The target is a bacterial TIR domain-containing protein.

Target sequence: MIPQEAFLSHSSKNREFVSHLANELRRHGVPVWYSETNILGAQQWHDEIGKALRRCDWFIIVLSPDAVDSMWVKRELIFTLQDQRFEDKILPILYQPCEYTKLSWVLPSFQIINFNDNFEEGCRDLLRVFGLGYIYI

Starting nanobody, numbered sequentially along the chain: EVQLVESGGGLVQAGGSLGLSCSASGLDFSKSIMGWYRQAPGKQREFVARIYTSGSTKYADTVKGRFTISRDNAKNTVYLQMNSLKPEDTAVYYCSSLPSDGSEYWGQGTLVTVSS

Here is the predicted structure of the unmutated complex.
Amino acid sequence: MIPQEAFLSHSSKNREFVSHLANELRRHGVPVWYSETNILGAQQWHDEIGKALRRCDWFIIVLSPDAVDSMWVKRELIFTLQDQRFEDKILPILYQPCEYTKLSWVLPSFQIINFNDNFEEGCRDLLRVFGLGYIYI
Amino acid sequence: EVQLVESGGGLVQAGGSLGLSCSASGLDFSKSIMGWYRQAPGKQREFVARIYTSGSTKYADTVKGRFTISRDNAKNTVYLQMNSLKPEDTAVYYCSSLPSDGSEYWGQGTLVTVSS
């Protein structure tokens, strides 16, 4: 089922990768949202991230060493784990090798989609979750 | 202090059934995601089943159709009914909890041995 809008949770240090991924998903008809600003406080998180999370129906978490160390990535994950709208709609993707159990022991219970070795294969596997085929250029 | 106490482990013949339970205290059980994990000797801990606060469930592929997770919020207890047990189900089974604040808790584990 194609998402109404997918939230891309990521470290701001990985924004170049996220921009590339977002372009690929949009090219395949998948609307995506991600923050283009650094979030520095809880009120800013509520005003920007909270509104996006309440609008989105899928959650994609970009796993990297920087994401493991991000309090905002952790907060976003916990929000979606507790929200029924995201049950079975949380997709971890592995951008860079990392100790993602530091974020949550829940993460190994999901099928983690590998982007570390081959971006195109990662996109194909991710799109398959939505019932979409990869469109080669 | 949060405590998760598993019970019901033991020795059972292949093809048999066993019910596990986990009593939780010191947390808001009705707002906690509960789960079961297992660890066989020499292997990494692996996911078995999860039950959301809504009552929705998710299972590892290796146990689908044989295992059932359930919860009783009045008793602060989560259960794992294991049917059609196989020797490869032999492991220490751990109860897990993820309350709404994102903290993660684990029980001490209960040993399940399935003999052929």

All structures here are computer models, and every effect on binding is a prediction from scoring their interfaces, not a measurement.

## Step 1: E104G

The edit E104G, in the nanobody's CDR3, scores far below the starting design. Glu104 packs against the target's Ser104 and Trp105, hydrogen-bonding to the serine and to the tryptophan's backbone. With glycine, the model finds no reliable binding arrangement. Glycine removes the side chain and also frees the backbone, so a loosened loop may be responsible.

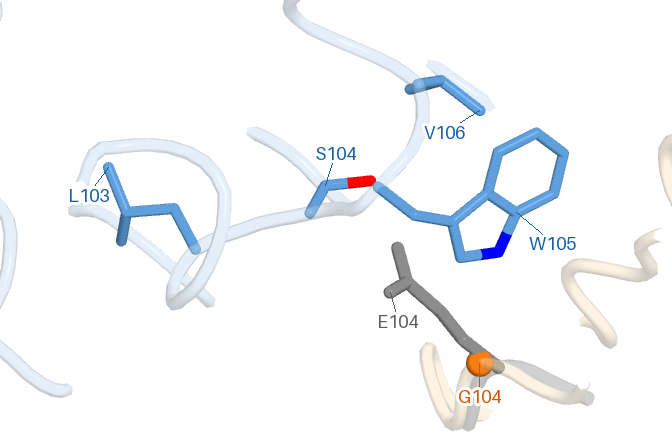
E104G beside target residues Leu103 to Val106, with the old side chain in gray, the new one in orange and the target's residues in blue. The close-ups each come from a single predicted structure, whose polar contacts are dashed; some don't hold up in repeat predictions, and the text doesn't count them.

## Step 2: E104Y

With E104Y, the modelled interaction gets stronger. Tyrosine gives up the glutamate's hydrogen bonds and lies against the target's Trp105 and Val106, where an aromatic ring plausibly suits the nonpolar surface. This design becomes the parent sequence, the best so far and the basis for further edits.

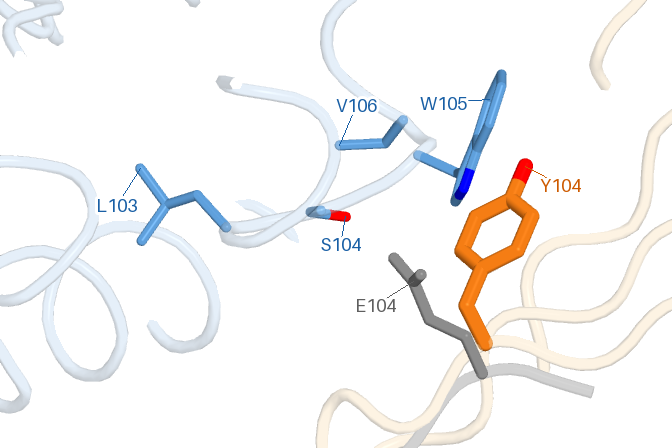
E104Y beside target residues Leu103 to Val106.

## Step 3: T53S

T53S, in CDR2, is predicted to be beneficial and is kept. Neither residue makes consistent contact with the target, so there is no direct explanation. Elsewhere, the nanobody's Tyr37, Phe47 and Arg50 gain packing against Trp105, Pro108 and Ser109 respectively, while its Ser54 loses packing on Gln84 and Ser56 loses a hydrogen bond to Glu87.

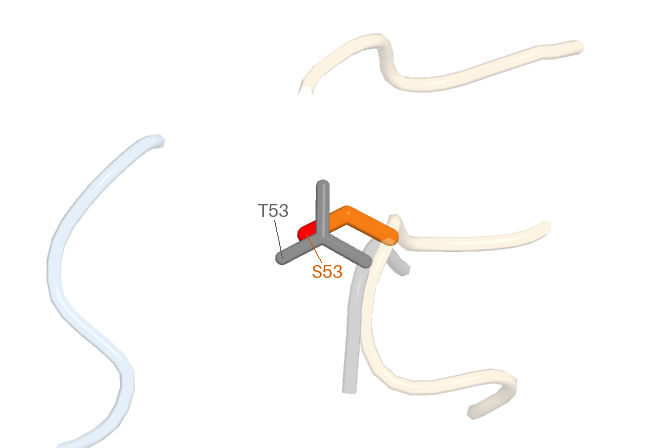
T53S, with no target residue close enough to be drawn.

## Step 4: S54F

Predicted affinity increases with S54F, which joins the parent sequence. The serine's hydrogen bond to the target's Glu87 gives way to a ring resting on Gln82, Gln84 and Glu87. These polar side chains have carbon stems that phenylalanine can cover, which may explain the gain. The nanobody also forms hydrogen bonds from the Lys31 backbone and Ser53 to Gln82, and from Ser56 to Glu87, although the packing gained in step 3 disappears.

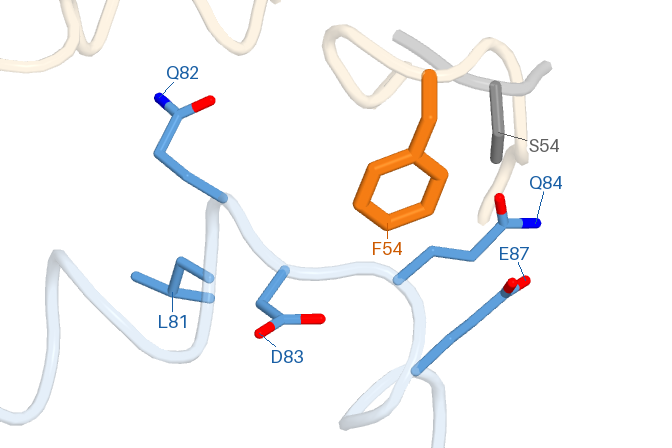
S54F beside target residues Gln82, Gln84 and Glu87.

## Step 5: K31T, I33N, R50W and F54H

Together, K31T, I33N, R50W and F54H score far below the parent sequence and are discarded. In the parent, the Lys31 backbone bonds to the target's Gln82, Ile33 packs on Leu81, and Phe54 covers the patch around Gln84. Arg50 lies against Val106 and Phe110 and hydrogen-bonds to Ser109.

The variant has no dependable modelled placement. A polar asparagine beside Leu81 or a bulky tryptophan replacing arginine could be disruptive, but no single edit can be blamed.

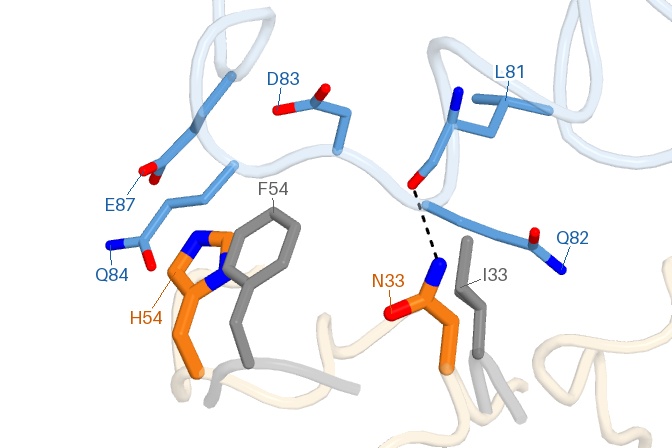
F54H and I33N beside target residues Leu81, Gln82, Gln84 and Glu87.

## Step 6: K31T, Y52M, S53T and Y104E

The combination of K31T, Y52M, S53T and Y104E scores above the parent sequence and replaces it. Thr31 retains the backbone hydrogen bond to the target's Gln82. Flexible Met52 settles against Leu81, which tyrosine only grazed, while Thr53 loses the serine's hydrogen bond to Gln82. Glu104 recovers its original contacts and adds a salt bridge to the target's Lys74.

The nanobody's Ile33 and Tyr37 also gain packing on Trp105, and Phe47 on Pro108, while Arg50 leaves Phe110. The gain belongs to the whole set, even though two of its edits reverse earlier improvements.

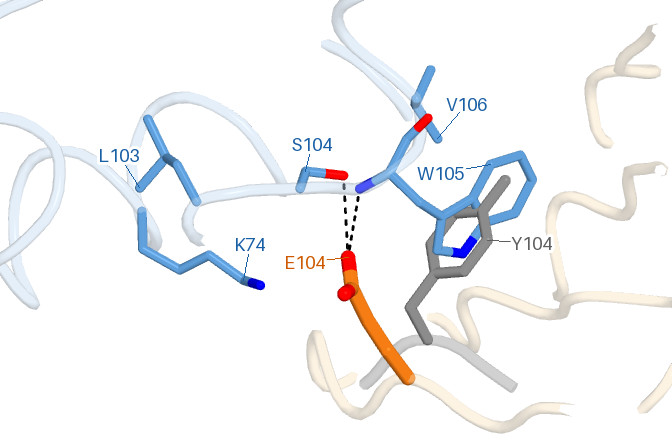
Y104E beside target residues Lys74, Ser104, Trp105 and Val106.

## Step 7: E104A

E104A is predicted to be neutral, so the parent sequence stays. Alanine loses the salt bridge and hydrogen bonds and only brushes the target's Trp105. The glutamate's contacts therefore look dispensable here. Although the surrounding sequence has changed, this hints that glycine's problem in step 1 was backbone flexibility.

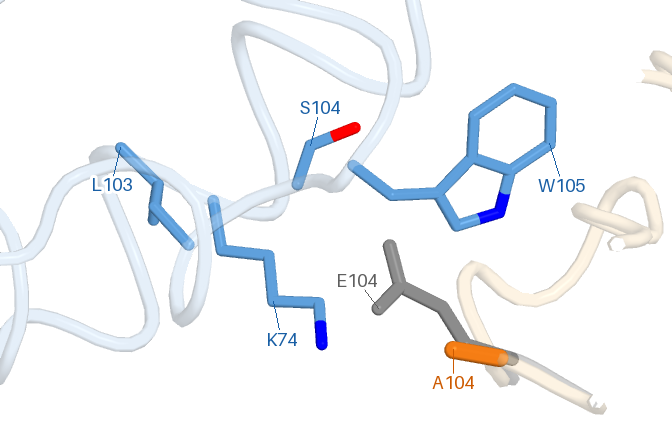
E104A beside target residues Lys74, Ser104 and Trp105.

## Step 8: E104M

Predicted affinity holds about steady with E104M, which is not adopted. Methionine trades the glutamate's polar bonds for packing along the target's Lys102, Ser104 and Trp105, and the nanobody's Arg50 gains contact with Val106. A long uncharged side chain appears to serve about as well as a charged one.

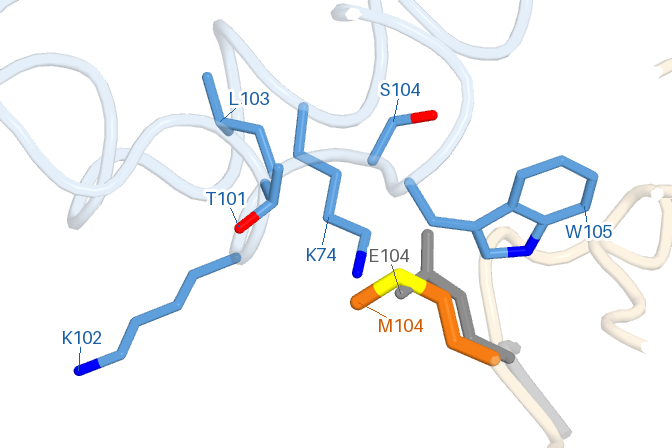
E104M beside target residues Lys74, Lys102, Ser104 and Trp105.

## Step 9: I33L

I33L, in CDR1, scores level with the parent sequence and is set aside. Leucine packs on the target's Leu81 and Trp105 just as isoleucine does, and the nanobody's Arg50 picks up Val106. This hydrophobic patch seems to accept either branching pattern.

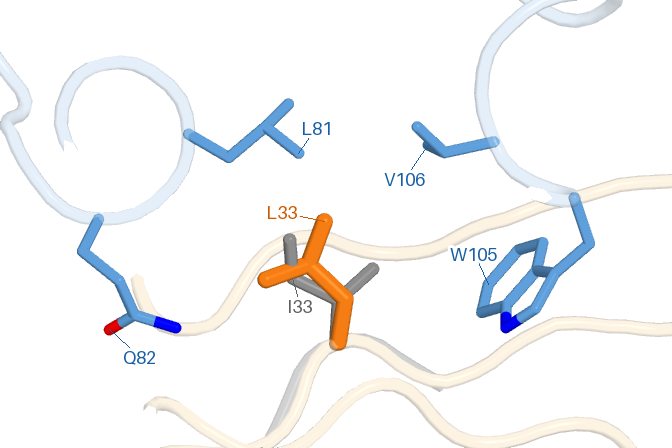
I33L beside target residues Leu81 and Trp105.

## Step 10: G102L

The modelled interaction gets weaker with G102L, and the parent sequence keeps glycine. Leucine preserves this CDR3 position's backbone hydrogen bond to the target's Lys74 and adds packing on Lys74, Arg75 and Ile78. The salt bridge from the nanobody's Glu104 is lost, but step 7 suggests that alone costs little. Perhaps the loop needs a shape that glycine adopts more easily.

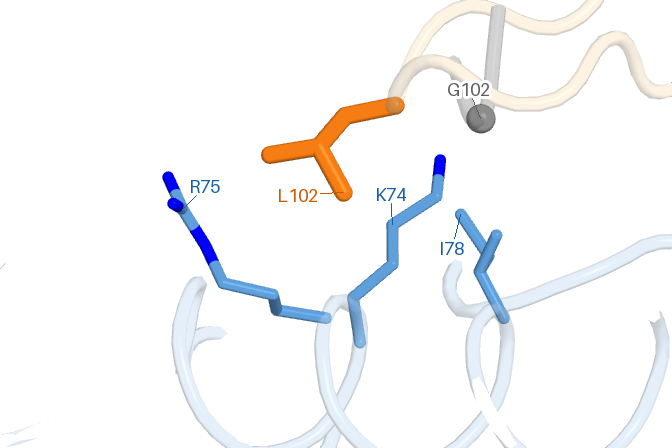
G102L beside target residues Lys74, Arg75 and Ile78.

## Step 11: T53H

T53H leaves predicted affinity essentially unchanged and is not carried forward. Threonine hardly reaches the target's Gln82, whereas histidine packs against it and hydrogen-bonds to its backbone. The new contacts may only repay the cost of taking a polar ring out of water.

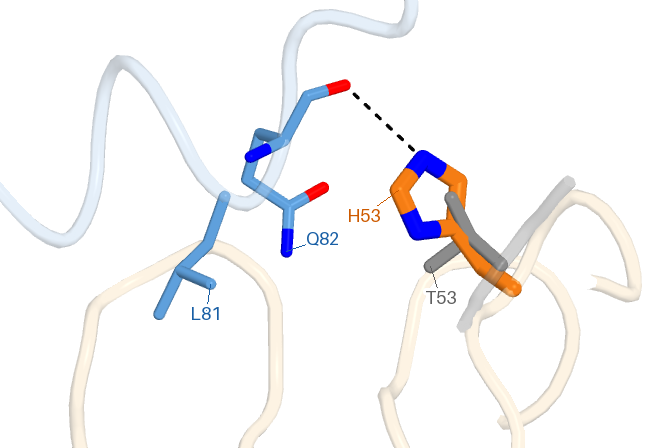
T53H beside target residues Leu81 and Gln82.

## Step 12: M52F, F54S, P99S and S103N

As a group, M52F, F54S, P99S and S103N are predicted to be deleterious, so all are dropped. Position 52 shifts from the target's Leu81 to Glu87 and Val106, and position 54 exchanges its packing on Gln84 and Glu87 for a hydrogen bond to Glu87. Ser99 makes a backbone bond to Gln82, which proline scarcely touched, while position 103 remains without steady contact.

The nanobody's Leu98 trades Trp105 for Leu81, and Ser100 gains a backbone bond to Gln82 as Thr31 loses one. A cost from removing Phe54 would agree with step 4, but these edits cannot be separated.

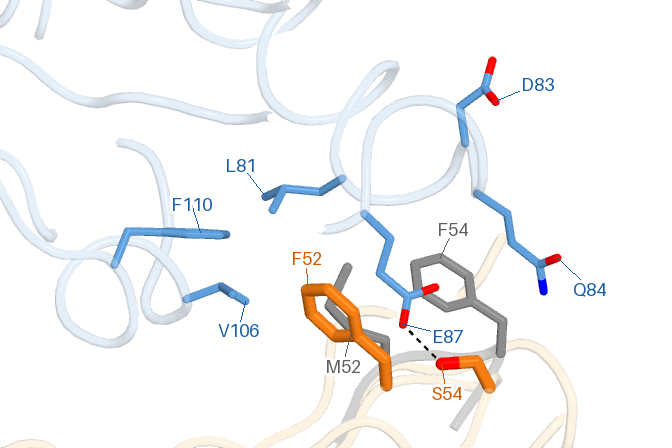
F54S and M52F beside target residues Leu81, Gln84, Glu87 and Val106.

## Step 13: G35D

Predicted affinity decreases with G35D, which is rejected. The nanobody's Gly35 lightly touches the target's Trp105, and aspartate instead skims Val106. Ile33 and Arg50 lose their packing on Trp105, and Phe47 leaves Pro108, despite new hydrogen bonds from Thr53 to Gln82 and from Lys58 to the Ser109 backbone. A charged group probably fits poorly beside this hydrophobic surface.

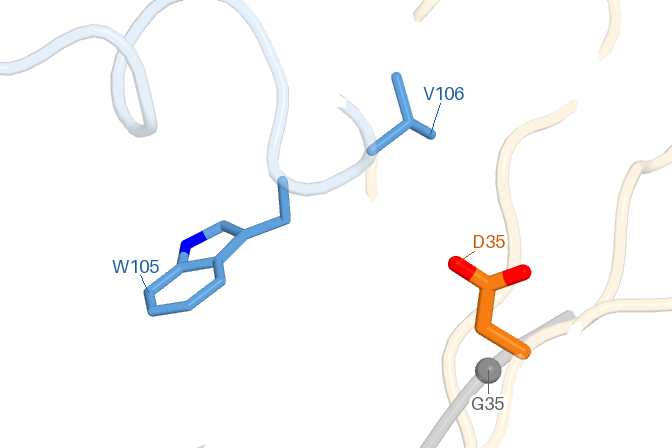
G35D beside target residues Trp105 and Val106.

## Step 14: S96Y

S96Y scores about the same as the parent sequence, which is retained. Like serine, tyrosine packs on the target's Trp105, and it adds a hydrogen bond to the Val106 backbone. The nanobody's Arg45 gains contact with Trp105, but Ile33 and Arg50 lose theirs, and Ser56 loses its bond to Glu87. The larger ring seems to redistribute contacts without net benefit.

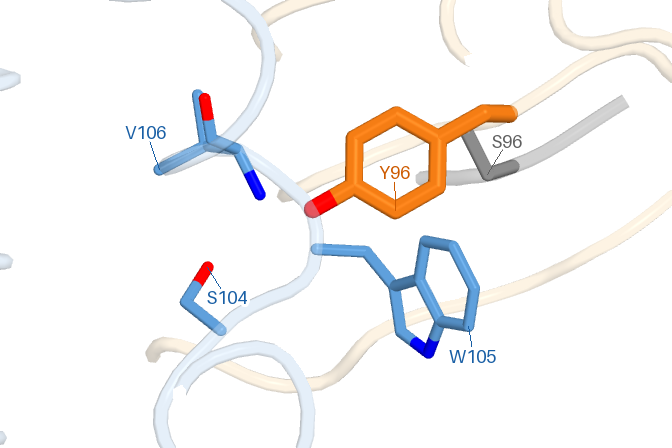
S96Y beside target residues Ser104, Trp105 and Val106.

## Step 15: S56K

The edit S56K is predicted to be neutral and is left out. Lysine keeps the packing on the target's Glu87 and replaces the serine's hydrogen bond with salt bridges to Glu87 and Asp88. The charges match, but competition from water and the cost of restraining a flexible side chain may cancel the advantage.

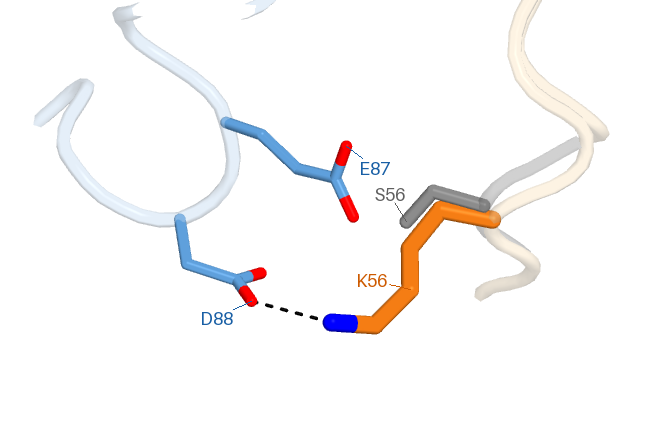
S56K beside target residues Glu87 and Asp88.

## Step 16: E104T

With E104T, the modelled interaction is about as strong as before, and the parent sequence stands. Threonine keeps only the packing on the target's Trp105, while the nanobody's Lys58 gains contact with Ser109. Again, the glutamate's polar bonds appear optional.

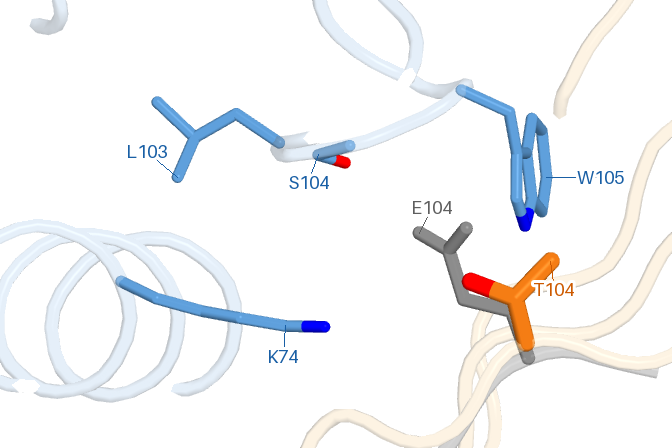
E104T beside target residues Lys74, Ser104 and Trp105.

## What this target wants

The best design comes from step 6. It differs from the start by K31T, Y52M and S54F, scores far above it, and has a confidently predicted interface.

Final sequence: EVQLVESGGGLVQAGGSLGLSCSASGLDFSTSIMGWYRQAPGKQREFVARIMTFGSTKYADTVKGRFTISRDNAKNTVYLQMNSLKPEDTAVYYCSSLPSDGSEYWGQGTLVTVSS

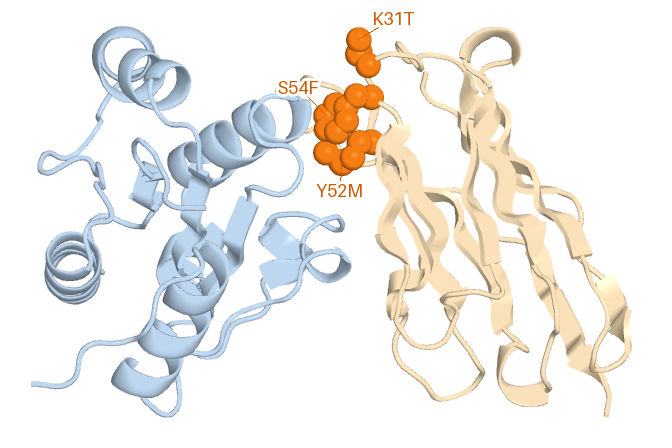
The final complex, with the target in pale blue, the nanobody in pale orange and side chains that differ from the start as orange spheres.

The predictions favor a largely nonpolar surface around the target's Trp105 and Leu81. The nanobody's Ile33, Tyr37, Arg50, Ser96, Leu98 and Trp106 pack on Trp105, while Tyr37 and the Ser97 backbone hydrogen-bond to it. Leu81 is met by Met52 and an aliphatic residue at 33, either isoleucine or leucine. Phe47 and Arg50 extend the interface to Pro108 and Ser109, though many of these positions were never varied alone.

At the target's Gln84 and Glu87, the models prefer phenylalanine to serine at nanobody position 54, with either serine or lysine at 56. Position 104 accepts glutamate, alanine, methionine or threonine, and tyrosine scored above glutamate in the starting design.

The predictions argue against glycine at 104, and against replacing the nanobody's Gly35 with aspartate or Gly102 with leucine. Extra hydrogen bonds and salt bridges, as tried at 53, 56 and 96, bring no clear predicted gain.